# Side-chain swaps in a nanobody against NifX

Our target is the nitrogen fixation protein NifX from Paenibacillus.

Here is its sequence: MKIAFTSDDGLTVNAHFGQSLQFAIYKMTRSGAVELLEIRRIPTDSGQDEHGKIAARIAAVEDCALVFLMQIGASAAARVTRKKIMPVKVPGGSSIEGQLRRLQEMLRGTPPLWLAKIFNEEEALEEGEKQNGRAGR

And here is the starting nanobody, numbered sequentially along the chain: EVQLVESGGGLVQPGRSLTLSCAASGFTISSYIMGWYRQAPGKQRELVAAIDSEGTDYADSVKGRFTISRDNAKNSIYLQMNSLRPEDTALYYCARLRILDLRNSLDVWGQGTQVTVSS

Every structure and binding outcome you meet here is computed, not measured.

## A50W/D101G

We begin with A50W in the binder's CDR2 and D101G in CDR3. Judged against the starting design, the pair confers greatly diminished predicted binding. Originally, A50 just brushes target A74 and A78, and D101 grazes target K89. The variant cannot be placed reliably on NifX. Tryptophan may be too bulky beside the target helix carrying A74 and A78, but we cannot separate the two swaps.

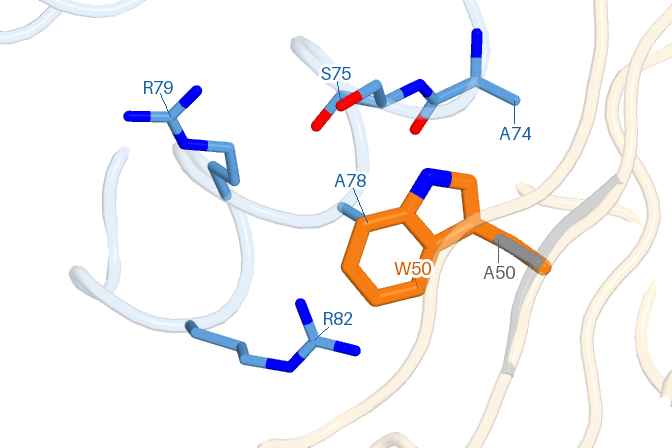
A50W is laid onto the earlier pose near target A74, A78 and R82, with the old side chain gray, the new one orange and target residues blue. Each close-up shows one of several predicted models, with close polar atoms joined by dashes; a bond that most other predictions lack is treated as absent in the text.

## D57E/L102F

The swaps D57E/L102F are predicted to underperform the starting design by a wide margin. In CDR2, D57 hydrogen-bonds to target S75, rests against S75 and A78, and forms a salt bridge with R82. In CDR3, binder L102 leans on target R102. With both side chains enlarged, no dependable pose emerges, and either could be responsible.

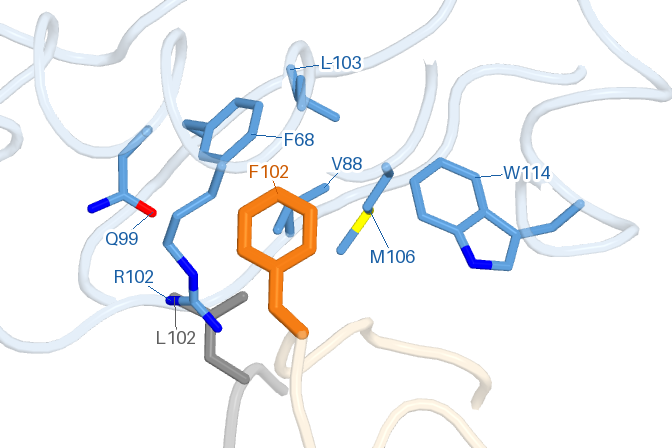
L102F is shown among target F68, V88, R102, M106 and W114.

## D52L

The D52L mutant is expected to bind far less avidly than the starting design. In CDR2, D52 sits against target A74 and hydrogen-bonds to its backbone. A leucine side chain cannot make that bond, which may be why the modelled complex becomes uncertain.

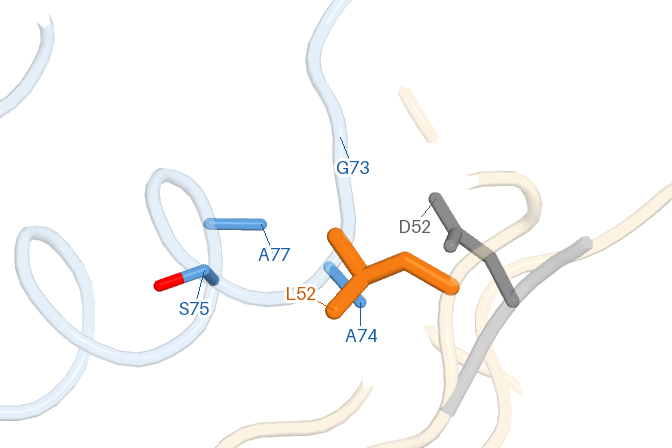
D52L is laid onto the earlier pose beside target G73, A74, S75 and A77.

## D57E

Applied alone, D57E yields a looser predicted binder than the start. Glutamate keeps the contacts with target S75, A78 and R82, but binder framework residue L47 loses its backbone hydrogen bond to R82. Perhaps the extra methylene shifts this shared partner. The setback is milder than with D57E/L102F, suggesting that phenylalanine adds a cost in that pair.

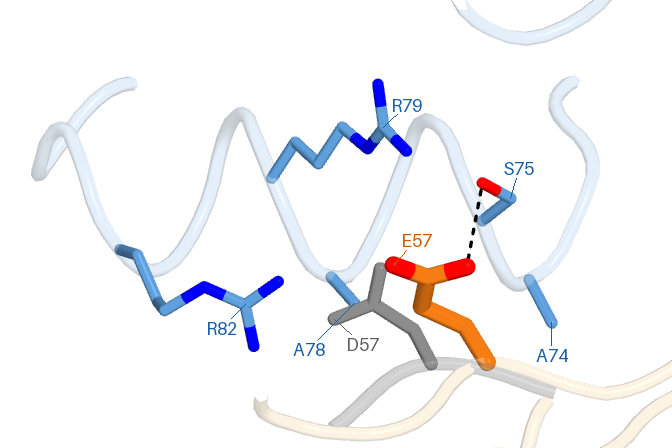
D57E appears with target S75, A78 and R82.

## S53D/R103D

Compared with the start, S53D/R103D confers improved predicted binding. Neither original residue has a lasting target contact, and D53 in CDR2 still has none. In CDR3, however, D103 gains a salt bridge with target R102. Turning a positive charge negative near an arginine plausibly helps, although D53 could contribute too. We carry both swaps forward.

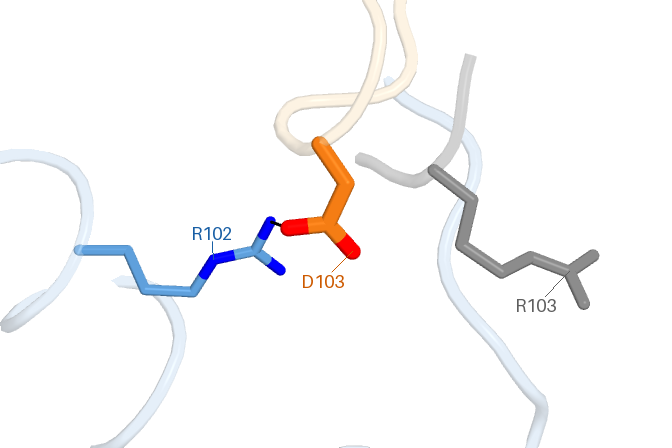
Binder R103D is shown with target R102.

## L97W/R98K

In the predictions, the CDR3 pair L97W/R98K falls far behind the best design so far. Where L97 touches target A77, tryptophan reaches A77, A78 and T81, and binder I99 picks up target V88. But lysine gives up R98's faint contacts with target M86, P87 and W114, and binder L47 loses its hydrogen bond to target R82. Notice that extra packing in one place can come with losses in another.

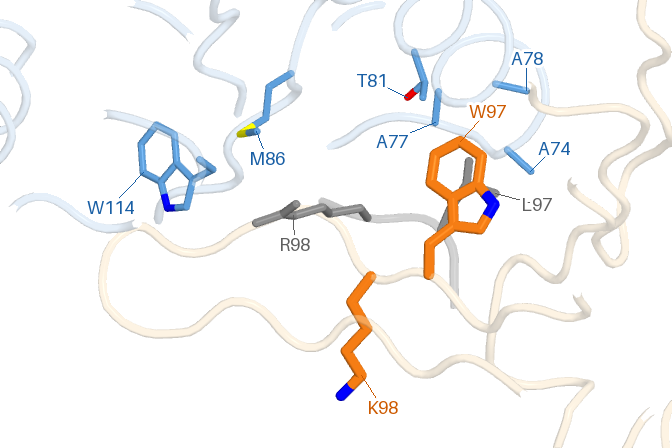
L97W/R98K appears near target A77, A78, T81, M86 and W114.

## I33V/D101S

The I33V/D101S variant is predicted to bind much less avidly than the best design so far. In CDR1, I33 covers target G73 and A74, while the shorter valine reaches only A74. Serine at binder position 101 skims target K89 as aspartate does, and binder R98 gains packing on target W114. The cost could come from uncovering G73, from removing a negative charge near K89, or both.

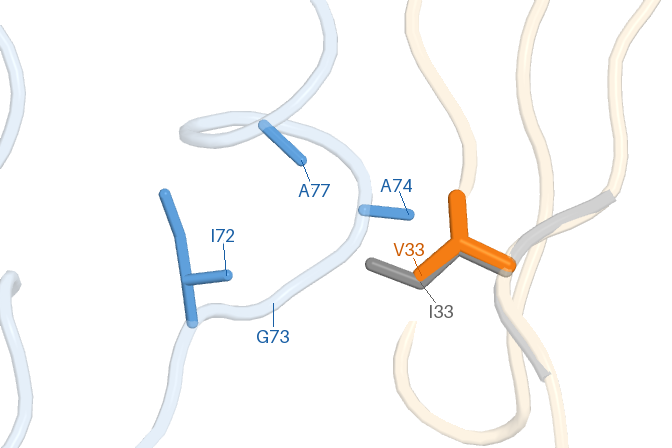
I33V is shown beside target I72, G73, A74 and A77.

## I33Y/L100I

Introducing I33Y/L100I yields a far looser predicted binder than the best design so far. Along with I33, this changes a central CDR3 residue: L100 nestles against target M86, V88 and W114, and its backbone hydrogen-bonds to those of P87 and K89. We get no trustworthy pose for the variant. Tyrosine might crowd target G73 and A74, or isoleucine might disturb the backbone pairing.

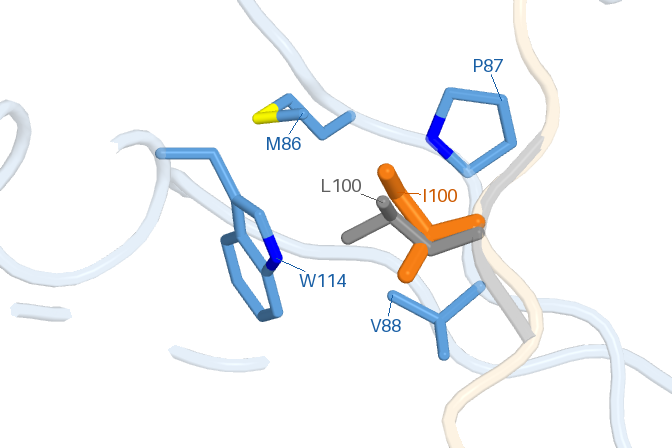
L100I appears among target M86, P87, V88 and W114.

## I33L/L100M

Judged against the best design so far, I33L/L100M confers sharply diminished predicted binding. Both side chains stay hydrophobic, yet the binder's placement is too uncertain to tell which contacts survive. Shape may therefore matter, whether over target G73 and A74 or against M86, V88 and W114.

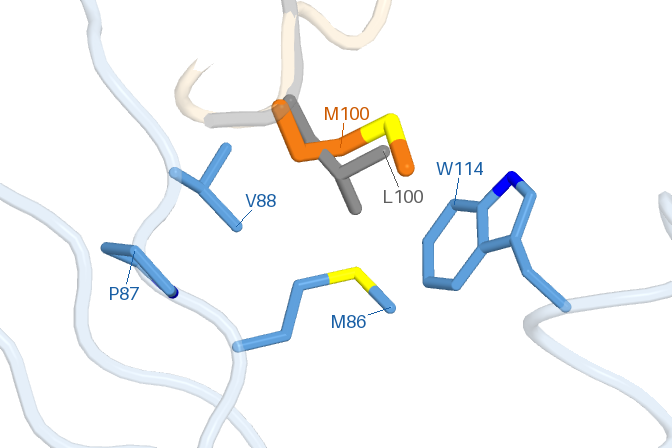
L100M is shown with target M86, P87, V88 and W114.

## D57N/L97E

The pair D57N/L97E is computed to underperform the best design so far by a long way. Asparagine removes the charge behind D57's salt bridge to target R82, while glutamate puts a charge where L97 meets the nonpolar target A77. Either could be costly, and there is no reliable structure to help us decide.

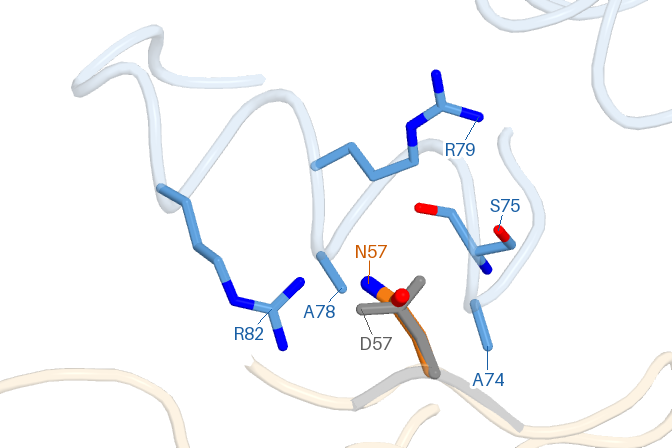
D57N is laid onto the earlier pose near target S75, A78 and R82.

## L100I/D101E

The L100I/D101E mutant is expected to bind about as avidly as the best design so far, and is not carried forward. Isoleucine preserves L100's packing and backbone bonds, E101 still only grazes target K89, and binder R98 gains packing on target M86 and W114. Since isoleucine is tolerated here, I33Y becomes the likelier source of trouble in I33Y/L100I.

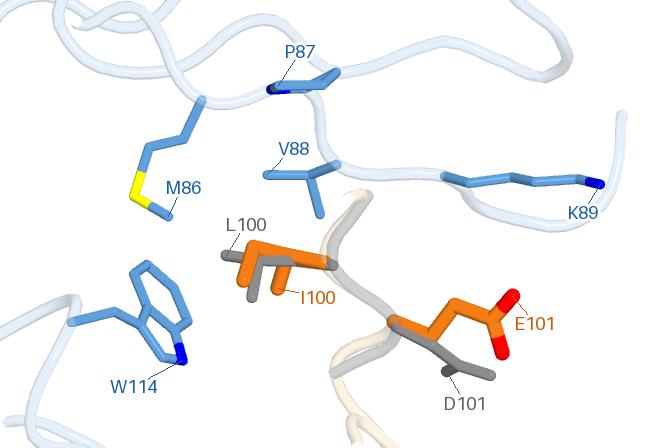
L100I/D101E appears beside target M86, P87, V88, K89 and W114.

## E54D

E54D yields a binder predicted to be roughly equivalent to the best design so far, which stays as it is. Neither acid at this CDR2 position holds a contact with NifX, so shortening the side chain while keeping its charge probably changes little.

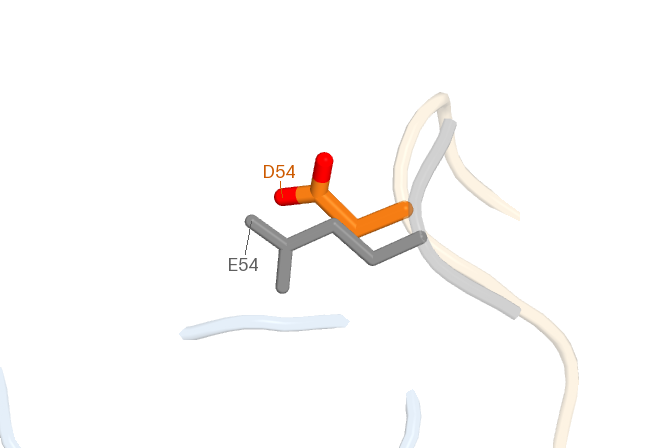
E54D is shown with no target residue close enough to draw.

## D52F

Compared with the best design so far, D52F confers greatly diminished predicted binding. Like leucine, phenylalanine cannot reproduce aspartate's hydrogen bond to the backbone of target A74, and again the binder cannot be positioned with confidence. Taken together, the two swaps suggest that this spot suits a small, polar side chain able to accept that bond.

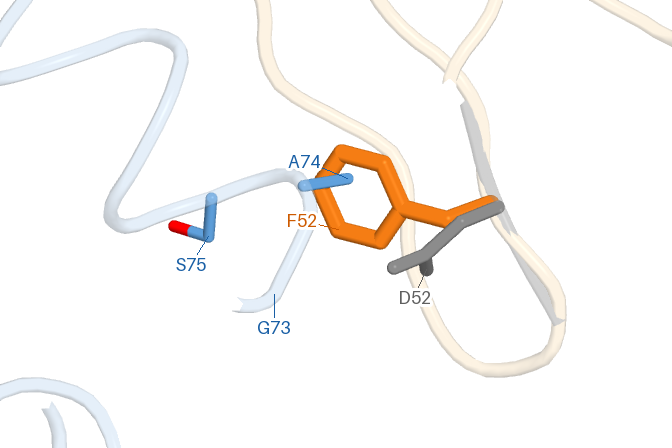
D52F is laid onto the earlier pose beside target G73, A74 and S75.

## L97I/D107E

The CDR3 pair L97I/D107E is predicted to outperform the best design so far. Isoleucine trades L97's packing on target A77 for light touches on A77 and T81, and neither acid at binder position 107 engages the target steadily. Binder R98 now settles against target M86, possibly through a small loop adjustment, but the contacts do not clearly explain the gain. We keep both swaps.

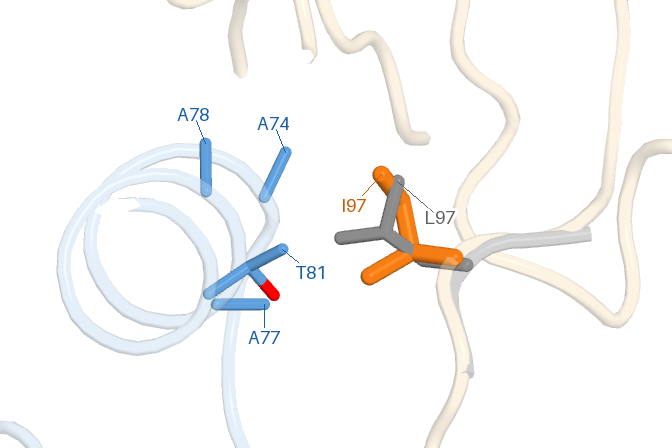
L97I is shown near target A74, A77, A78 and T81.

## R98V

The swap R98V is predicted to trail far behind the best design so far. Arginine lies against target M86, whereas valine only skims M86 and P87. Arginine's long hydrocarbon stem may supply a reach that valine lacks, though this modest contact change hardly explains so large a drop.

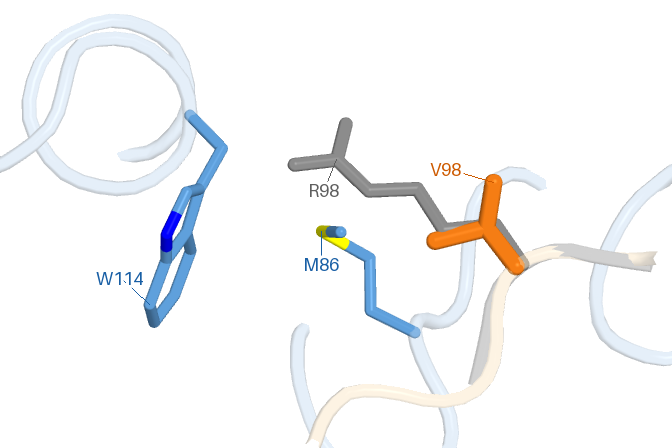
R98V appears with target M86 and W114.

## A50T/L102D

The A50T/L102D variant is expected to bind less avidly than the best design so far. Threonine turns A50's glancing contacts into packing on target A78 and a hydrogen bond to the A74 backbone. Binder L102, by now surrounded by target F68, V88, R102, L103, M106 and W114, becomes an aspartate that only forms a salt bridge with R102, while binder D103 loses its own bridge. The lost hydrophobic packing probably outweighs anything threonine offers.

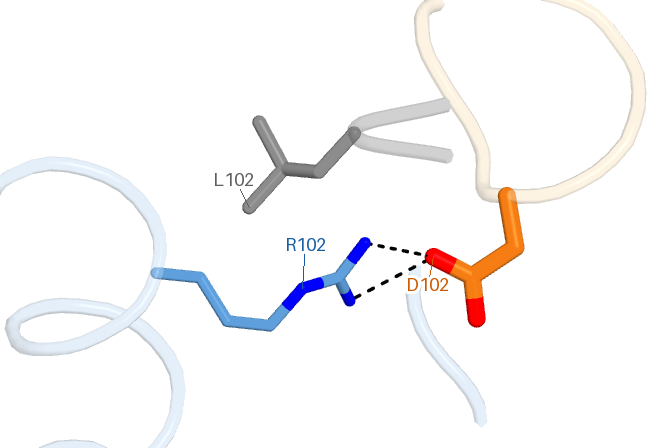
Binder L102D is shown beside target R102, with the old binder laid onto the new pose.

## S105D

Applied to the best design so far, S105D yields a tighter predicted binder, and we keep it. This CDR3 serine has no persistent target contact, and aspartate only brushes target W114. Elsewhere, binder L47 gains packing on target R82. The benefit may be indirect, since the local contact explains little.

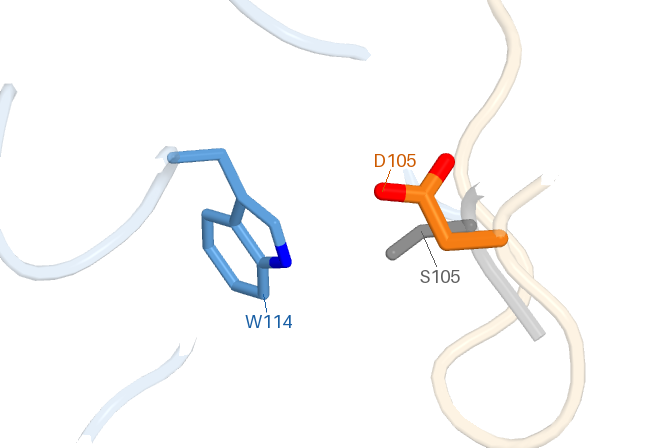
S105D appears near target W114.

## S53D/L97I/R103D/S105D/D107E

Together, the retained swaps give our best design overall, predicted to bind far better than the start and with a confidently modelled interface.

Its sequence is: EVQLVESGGGLVQPGRSLTLSCAASGFTISSYIMGWYRQAPGKQRELVAAIDDEGTDYADSVKGRFTISRDNAKNSIYLQMNSLRPEDTALYYCARIRILDLDNDLEVWGQGTQVTVSS

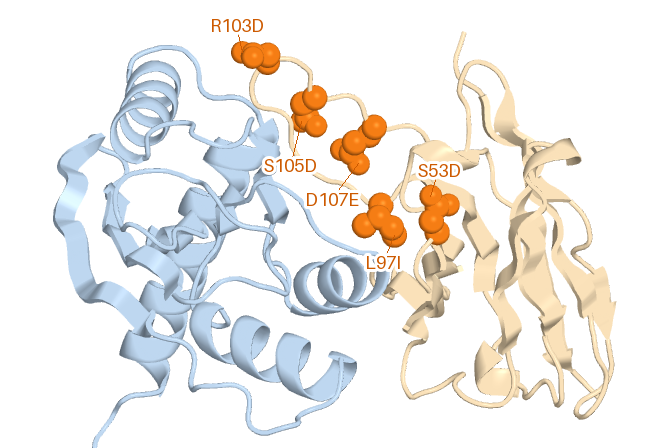
The whole complex shows NifX in pale blue and the binder in pale orange, with the changed side chains as orange spheres.

So what does NifX want from a binder? Along target G73 to R82, the predictions favor a close fit: binder I33 over G73 and A74, D52 bonding to the A74 backbone, and D57 engaging S75 and R82. The framework joins in, with L47 against target A78, T81 and R82, and Q44 hydrogen-bonding to target K84.

In CDR3, they favor arginine at 98 against target M86, followed by hydrophobic residues: I99 against target I72, P87 and K89, leucine or perhaps isoleucine at 100 with its backbone bonds intact, and leucine at 102 in the largely nonpolar patch around target F68 and W114. They also favor designs with added acids at the edges, including binder D103 opposite target R102.

The predictions argue against hydrophobic replacements for binder D52, lengthening D57 and shortening R98 to valine. With less certainty, because those swaps come in pairs, they also discourage replacing I33, adding bulk at 50 or 97, and putting a charge or an aromatic ring at 102.